The target is an ArsR family transcriptional regulator from an unclassified Thermoplasma.

Target sequence: MTEDQGIEDLANDPILSSGARIGILIALFGVGKSTFTDLLRSTGLAKSSLYMHLQVLEKHGLITVKTEFTRARPRAIVRITEAGMKEINHYFDIIKRYFEEKR

Starting minibinder sequence: MSKKEFLKRLKESLMRYLEEGDDDEEDMENALRFMLMKNPEDAVSVIKEVFQEGSEDVRKKLIKMLEKFEKDPNPILAERAKALLEELQ

Co-folded model of the target and the binder:
Amino acid sequence: MTEDQGIEDLANDPILSSGARIGILIALFGVGKSTFTDLLRSTGLAKSSLYMHLQVLEKHGLITVKTEFTRARPRAIVRITEAGMKEINHYFDIIKRYFEEKR
Amino acid sequence: MSKKEFLKRLKESLMRYLEEGDDDEEDMENALRFMLMKNPEDAVSVIKEVFQEGSEDVRKKLIKMLEKFEKDPNPILAERAKALLEELQ
Repeated sequence: MTEDQGIEDLANDPILSSGARIGILIALFGVGKSTFTDLLRSTGLAKSSLYMHLQVLEKHGLITVKTEFTRARPRAIVRITEAGMKEINHYFDIIKRYFEEKR
Repeated sequence: MSKKEFLKRLKESLMRYLEEGDDDEEDMENALRFMLMKNPEDAVSVIKEVFQEGSEDVRKKLIKMLEKFEKDPNPILAERAKALLEELQ
């Protein structure tokens, strides 16, 4: 996954082949964590779709989902892991190299 | 926080949510949805305790919430909510 891969390998990638999952990782990249509710707003995904994508991402170790108490309220908190950070950076590197080669 | 303390706080929060309403009902419901999908034994235990200890109004609201989960497109959540509804009724 993290090895040098070209643009053609993205289509078959179990994570990066989905624009929705890329969008989720990008949304978390800058802030590190978000509530499930805020992710719905920022990604524009249907609730059931977001559930499914989060399950895939967590199974691959790229995020965690835990219920945490924030100001006395339980909330589903989504956090990007170190592996998730590396995965989205890998995506950025592939895209950056592709466009650099096309100049 | 220990698991025992976490579940106690979750029970109290769910009870309060059902008794008084919620400033942000999506957060409580989504937290419980994820727990039913990821930690079903813990979620079921908390829900049963709230159902047992709560008022008739709390029980009605809890049933309504579980009926909403039963209609969720996620089949794992829907199945677990259905099973719990059958057990409580």

Every structure and binding outcome described here comes from computation rather than experiment.

The first variant carries R9A, in the binder's first helix, where Arg9 rests against the target's Phe69. As I read the prediction, the mutation is a non-event for binding, and the parent sequence stands. Alanine still touches Phe69, and the binder's Leu10 joins it, which may make up for the shorter side chain.

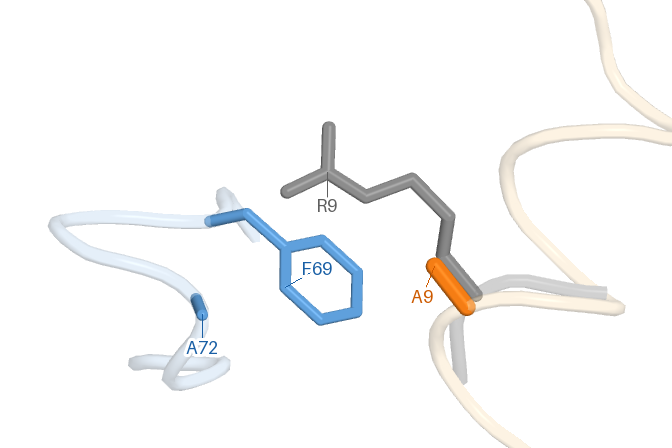
R9A near the target's Phe69 and Ala72, with the old side chain in gray, the new one in orange and target residues in blue. These views use one predicted model apiece and draw its polar contacts as dashes; the text goes by what most predictions agree on, which may be fewer bonds.

Next D23N is examined, at a binder loop residue with no persistent target contact. Predicted binding is essentially unaffected, and the mutation is set aside. Asparagine also stays clear of the target, so this charge probably matters little.

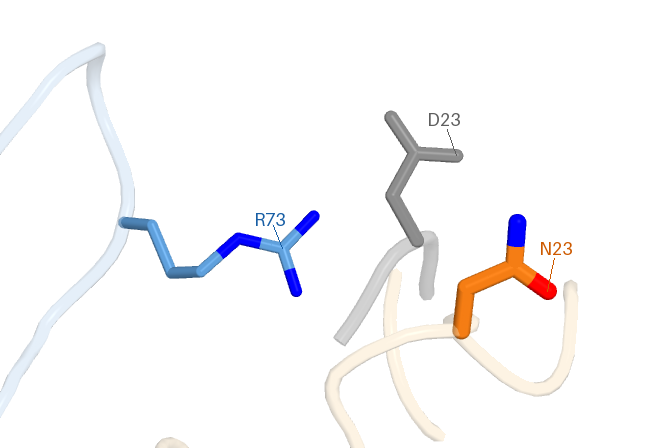
D23N near the target's Arg73.

F6L and D27S come together. The binder's Phe6, in the first helix, lies against the target's Thr67 and Phe69. Its Asp27, in the second, hydrogen-bonds to Thr37 and forms a salt bridge with Arg75. Against the parent sequence, the pair is predicted to make a far poorer binder and is dropped. No reliable bound arrangement emerges. Weakening two contact sites at once may be responsible, but their shares cannot be separated.

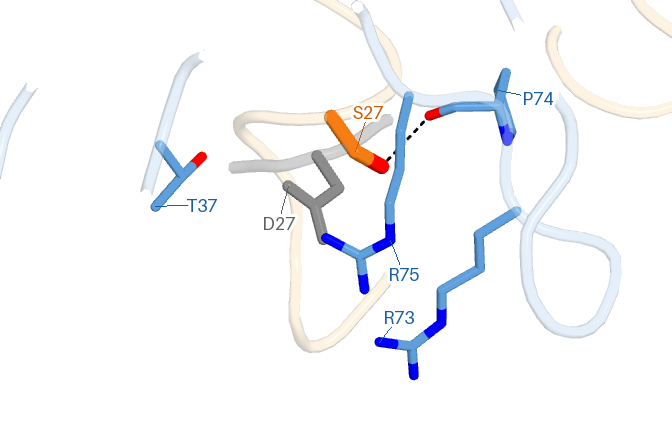
D27S with the target's Thr37, Arg73, Pro74 and Arg75.

D27V alone replaces that same partner of the target's Thr37 and Arg75. I read it as a loss for predicted binding, and Asp27 stays. Valine still leans on Arg75 but can form neither the hydrogen bond nor the salt bridge, and the binder's Met35 loses touch with Thr67. Nonpolar contact seems a poor substitute for a carboxylate here.

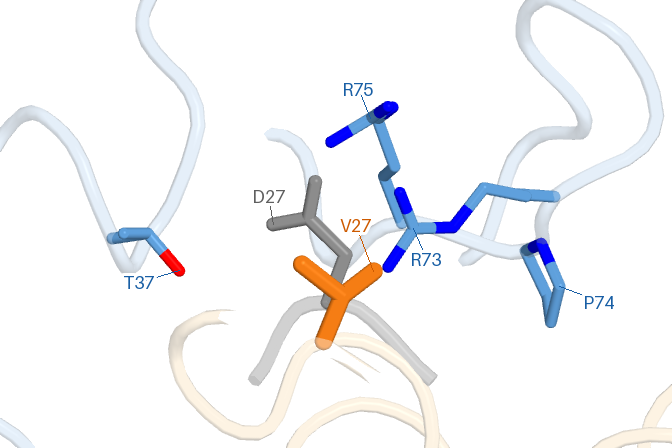
D27V with the target's Thr37, Arg73, Pro74 and Arg75.

The next variant combines A31M and K38M in the second helix. Ala31 sits against the target's Pro74 and Arg75, while Lys38 pairs with Glu58 and hydrogen-bonds to the backbone of Val65. Predicted binding is greatly diminished, and neither mutation is kept. The model finds no dependable placement for the binder. Methionine could crowd the space that alanine fills, and it cannot make lysine's polar bonds, so either change might be the cause.

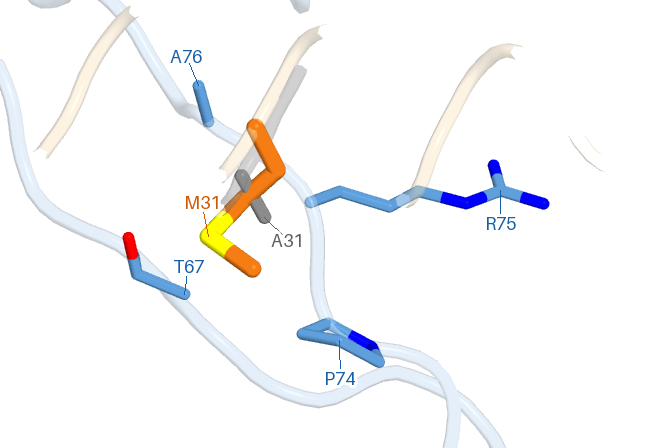
A31M with the target's Thr67, Pro74, Arg75 and Ala76.

N74S alters a binder loop residue that only grazes the target's Tyr51 and Gln55. It is predicted to leave the binder much as it was, and is not adopted. Serine makes no lasting contact, suggesting that the original one contributes little.

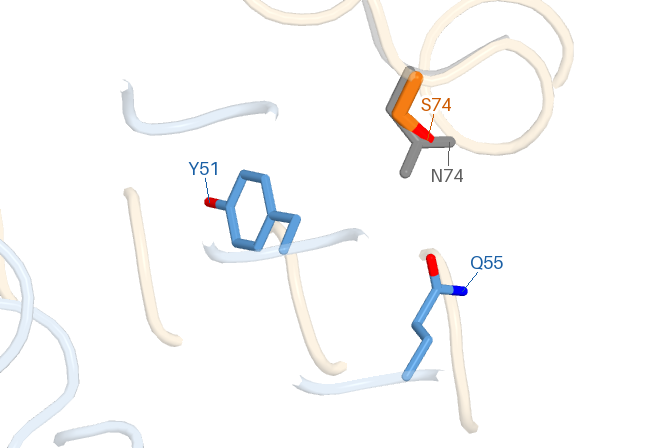
N74S near the target's Tyr51 and Gln55.

D22W changes a loop aspartate that forms a salt bridge with the target's Arg73. To my eye, the prediction is neutral for binding, and Asp22 remains. Tryptophan lies against Arg73 instead, and the binder's Glu26 gains a salt bridge with Lys47. These contacts may offset the lost charge pair.

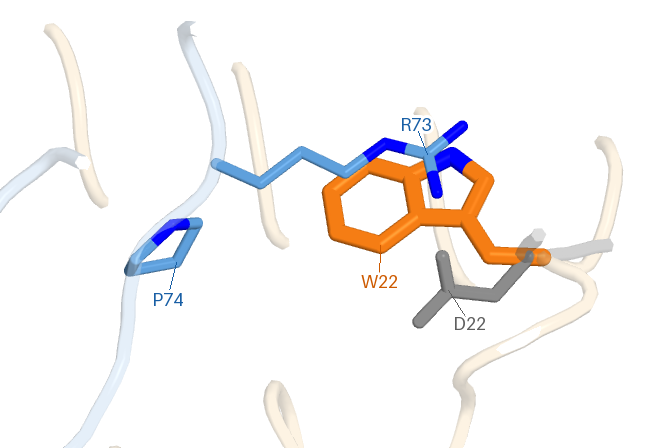
D22W with the target's Arg73 and Pro74.

P73H is examined next, where a proline in a binder loop touches the target's Ser48. Modelled binding is about the same, so the parent sequence holds. Histidine touches Ser48 too, and this contact appears to demand little of the side chain.

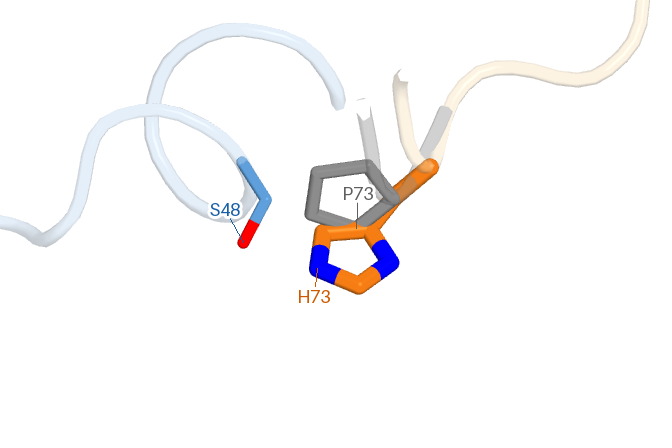
P73H beside the target's Ser48.

D27E and R33Y arrive together in the second helix. Asp27 bonds to the target's Thr37 and Arg75, while Arg33 rests on Tyr51 with its positive charge close to Lys47. The pair is predicted to make a better binder, and this variant becomes the parent sequence.

Glu27 hydrogen-bonds to the target's Thr35 and Thr37, though it loses the Arg75 salt bridge and approaches the like-charged Asp38. Tyr33 lies against Lys47 and hydrogen-bonds to the backbone of Ser48. The binder's Asn30 also gains a bond to Lys47, and its Glu26 pairs with Arg41. Relief of repulsion near Lys47 is a plausible benefit, although this variant alone cannot assign the credit.

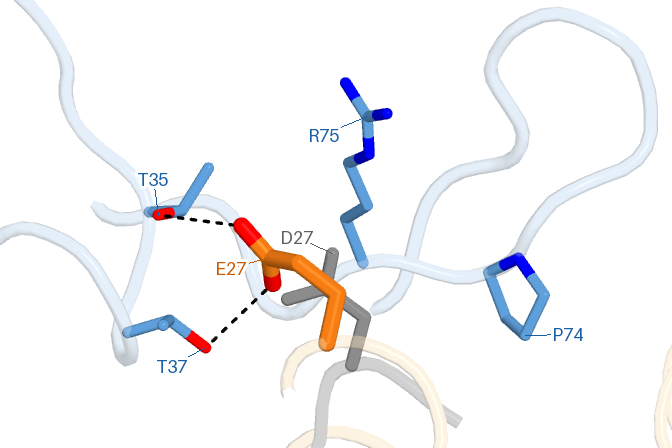
D27E with the target's Thr35, Thr37, Pro74 and Arg75.

E27D reverses the change at the residue bonded to the target's Thr35 and Thr37, leaving Tyr33 in place. I see no real change in predicted binding, and Glu27 is retained. Aspartate gives up Thr35 but recovers the Arg75 salt bridge. Since either acid serves, the preceding gain probably comes mainly from R33Y.

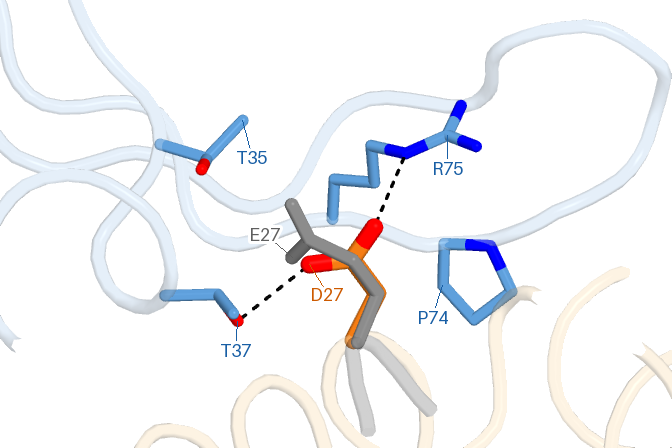
E27D with the target's Thr35, Thr37, Pro74 and Arg75.

The next variant pairs F6L with Y33D. Phe6 contacts the target's Thr67 and Phe69, and Tyr33 engages Lys47 and Ser48. Predicted binding is diminished, and both are discarded. Leucine keeps the same partners, while aspartate trades the ring contact and backbone hydrogen bond for a salt bridge with Lys47. The tyrosine may be worth more than that charge pair, but a looser fit by leucine could also contribute.

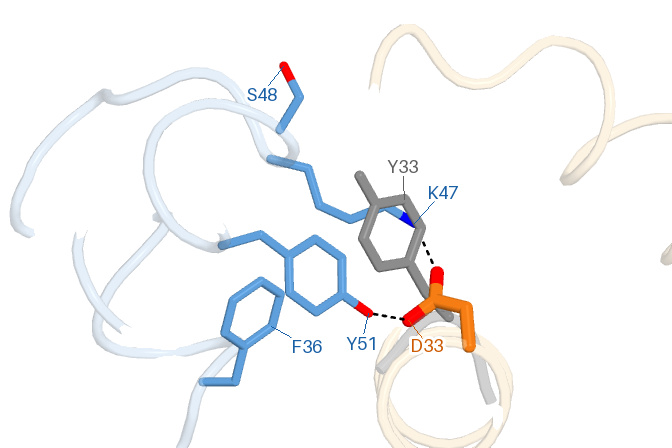
Y33D with the target's Phe36, Lys47, Ser48 and Tyr51.

M28Y changes a second-helix methionine that lies against the target's Pro74. It is predicted to leave the binder better than its parent, and is carried forward. Tyrosine keeps the Pro74 contact, and aromatic rings often stack well on proline. The surroundings shift too: the binder's Arg9 bonds to the backbone of Arg71, Leu10 reaches Phe69 and Glu27 meets Arg73, while Ser13 lets go of Ala72 and Pro74. The gain may reflect both the ring and this reseating.

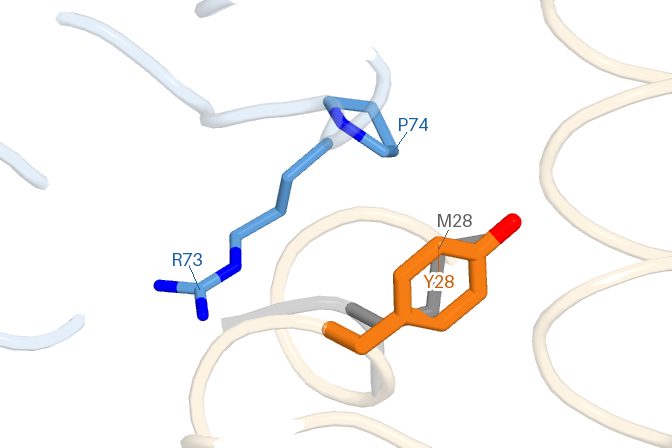
M28Y with the target's Arg73 and Pro74.

R9K replaces an arginine that now both touches the target's Phe69 and bonds to the Arg71 backbone. The way I see it, the predicted effect is negligible, and Arg9 stays. Lysine keeps only the Phe69 contact, so the hydrogen bond appears dispensable.

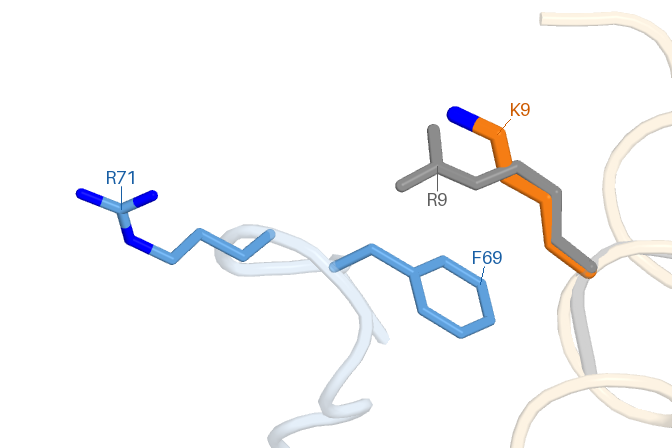
R9K with the target's Phe69 and Arg71.

E27D is examined in the presence of Tyr28, where Glu27 touches the target's Thr37 and forms salt bridges with Arg73 and Arg75. Computed binding is largely unaffected, and the parent sequence is unchanged. Aspartate keeps both bridges and hydrogen-bonds to Thr37. Again the carboxylate seems to matter more than its reach.

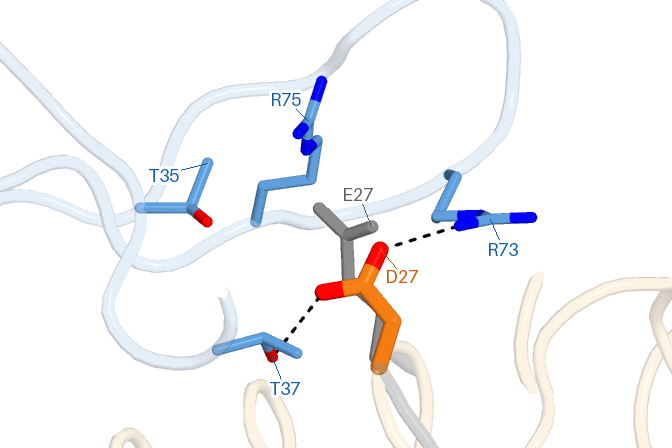
E27D with the target's Thr35, Thr37, Arg73 and Arg75.

N30E alters a second-helix asparagine that rests on the target's Phe36 and hydrogen-bonds to Thr37 and Lys47. It is predicted to make a poorer binder and is rejected. Glutamate keeps Phe36 and Thr37 but loses Lys47, despite its complementary charge. The binder's Glu26 also parts from Arg41, and its Tyr33 from Phe36. The longer, charged side chain may unsettle a region that already holds the acidic Glu26 and Glu27.

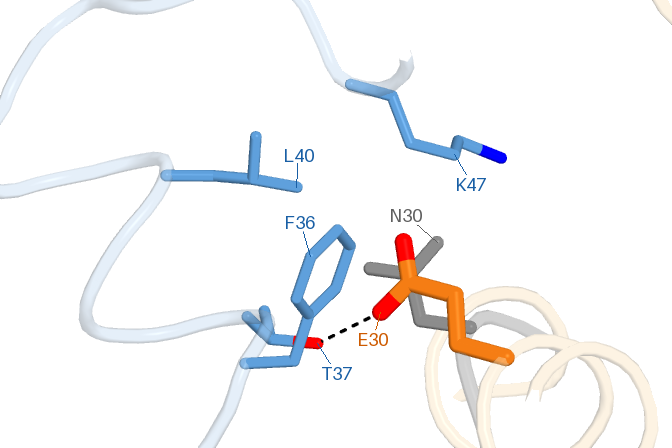
N30E with the target's Phe36, Thr37, Leu40 and Lys47.

F34V shrinks a second-helix residue that contacts the target's Phe36, Tyr51, Val65 and Ala76. I read the prediction as a gain for binding, and the variant becomes the parent sequence. Valine loses Val65 but keeps the other partners. Nearby, the binder's Glu26 touches Thr37, and Glu27 hydrogen-bonds to it while releasing Arg73. The contacts do not clearly explain the gain, though a smaller side chain may let the helix settle more comfortably.

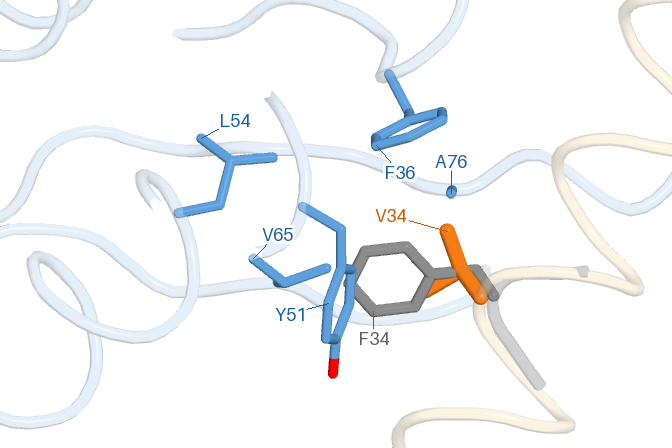
F34V with the target's Phe36, Tyr51, Leu54, Val65 and Ala76.

This variant is the best overall. It carries D27E, M28Y, R33Y and F34V, has a confidently modelled interface, and is predicted to bind far better than the starting design.

Final sequence: MSKKEFLKRLKESLMRYLEEGDDDEEEYENALYVMLMKNPEDAVSVIKEVFQEGSEDVRKKLIKMLEKFEKDPNPILAERAKALLEELQ

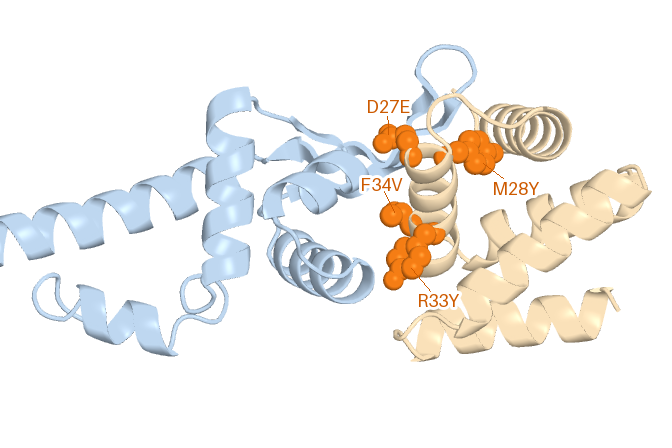
The final complex, with the target in pale blue, the binder in pale orange and the side chains that differ from the start as orange spheres.

The predictions favor a binder whose second helix carries most of the interface. They prefer tyrosine to methionine at position 28, against the target's Pro74, and valine to phenylalanine at 34, against Phe36, Tyr51 and Ala76. Beside the target's Lys47, tyrosine at 33 appears preferable to arginine and perhaps to aspartate. Position 27 suits either aspartate or glutamate, facing Thr37 and Arg75, while position 30 does better with neutral asparagine.

The binder's Phe6, Ala31 and Lys38 are prudent to keep, although each is changed only alongside another mutation. Position 9 and loop positions 22, 23, 73 and 74 tolerate the replacements tried. The predictions argue against valine at 27, glutamate at 30, and the assumption that a larger side chain or an opposite charge must improve the fit.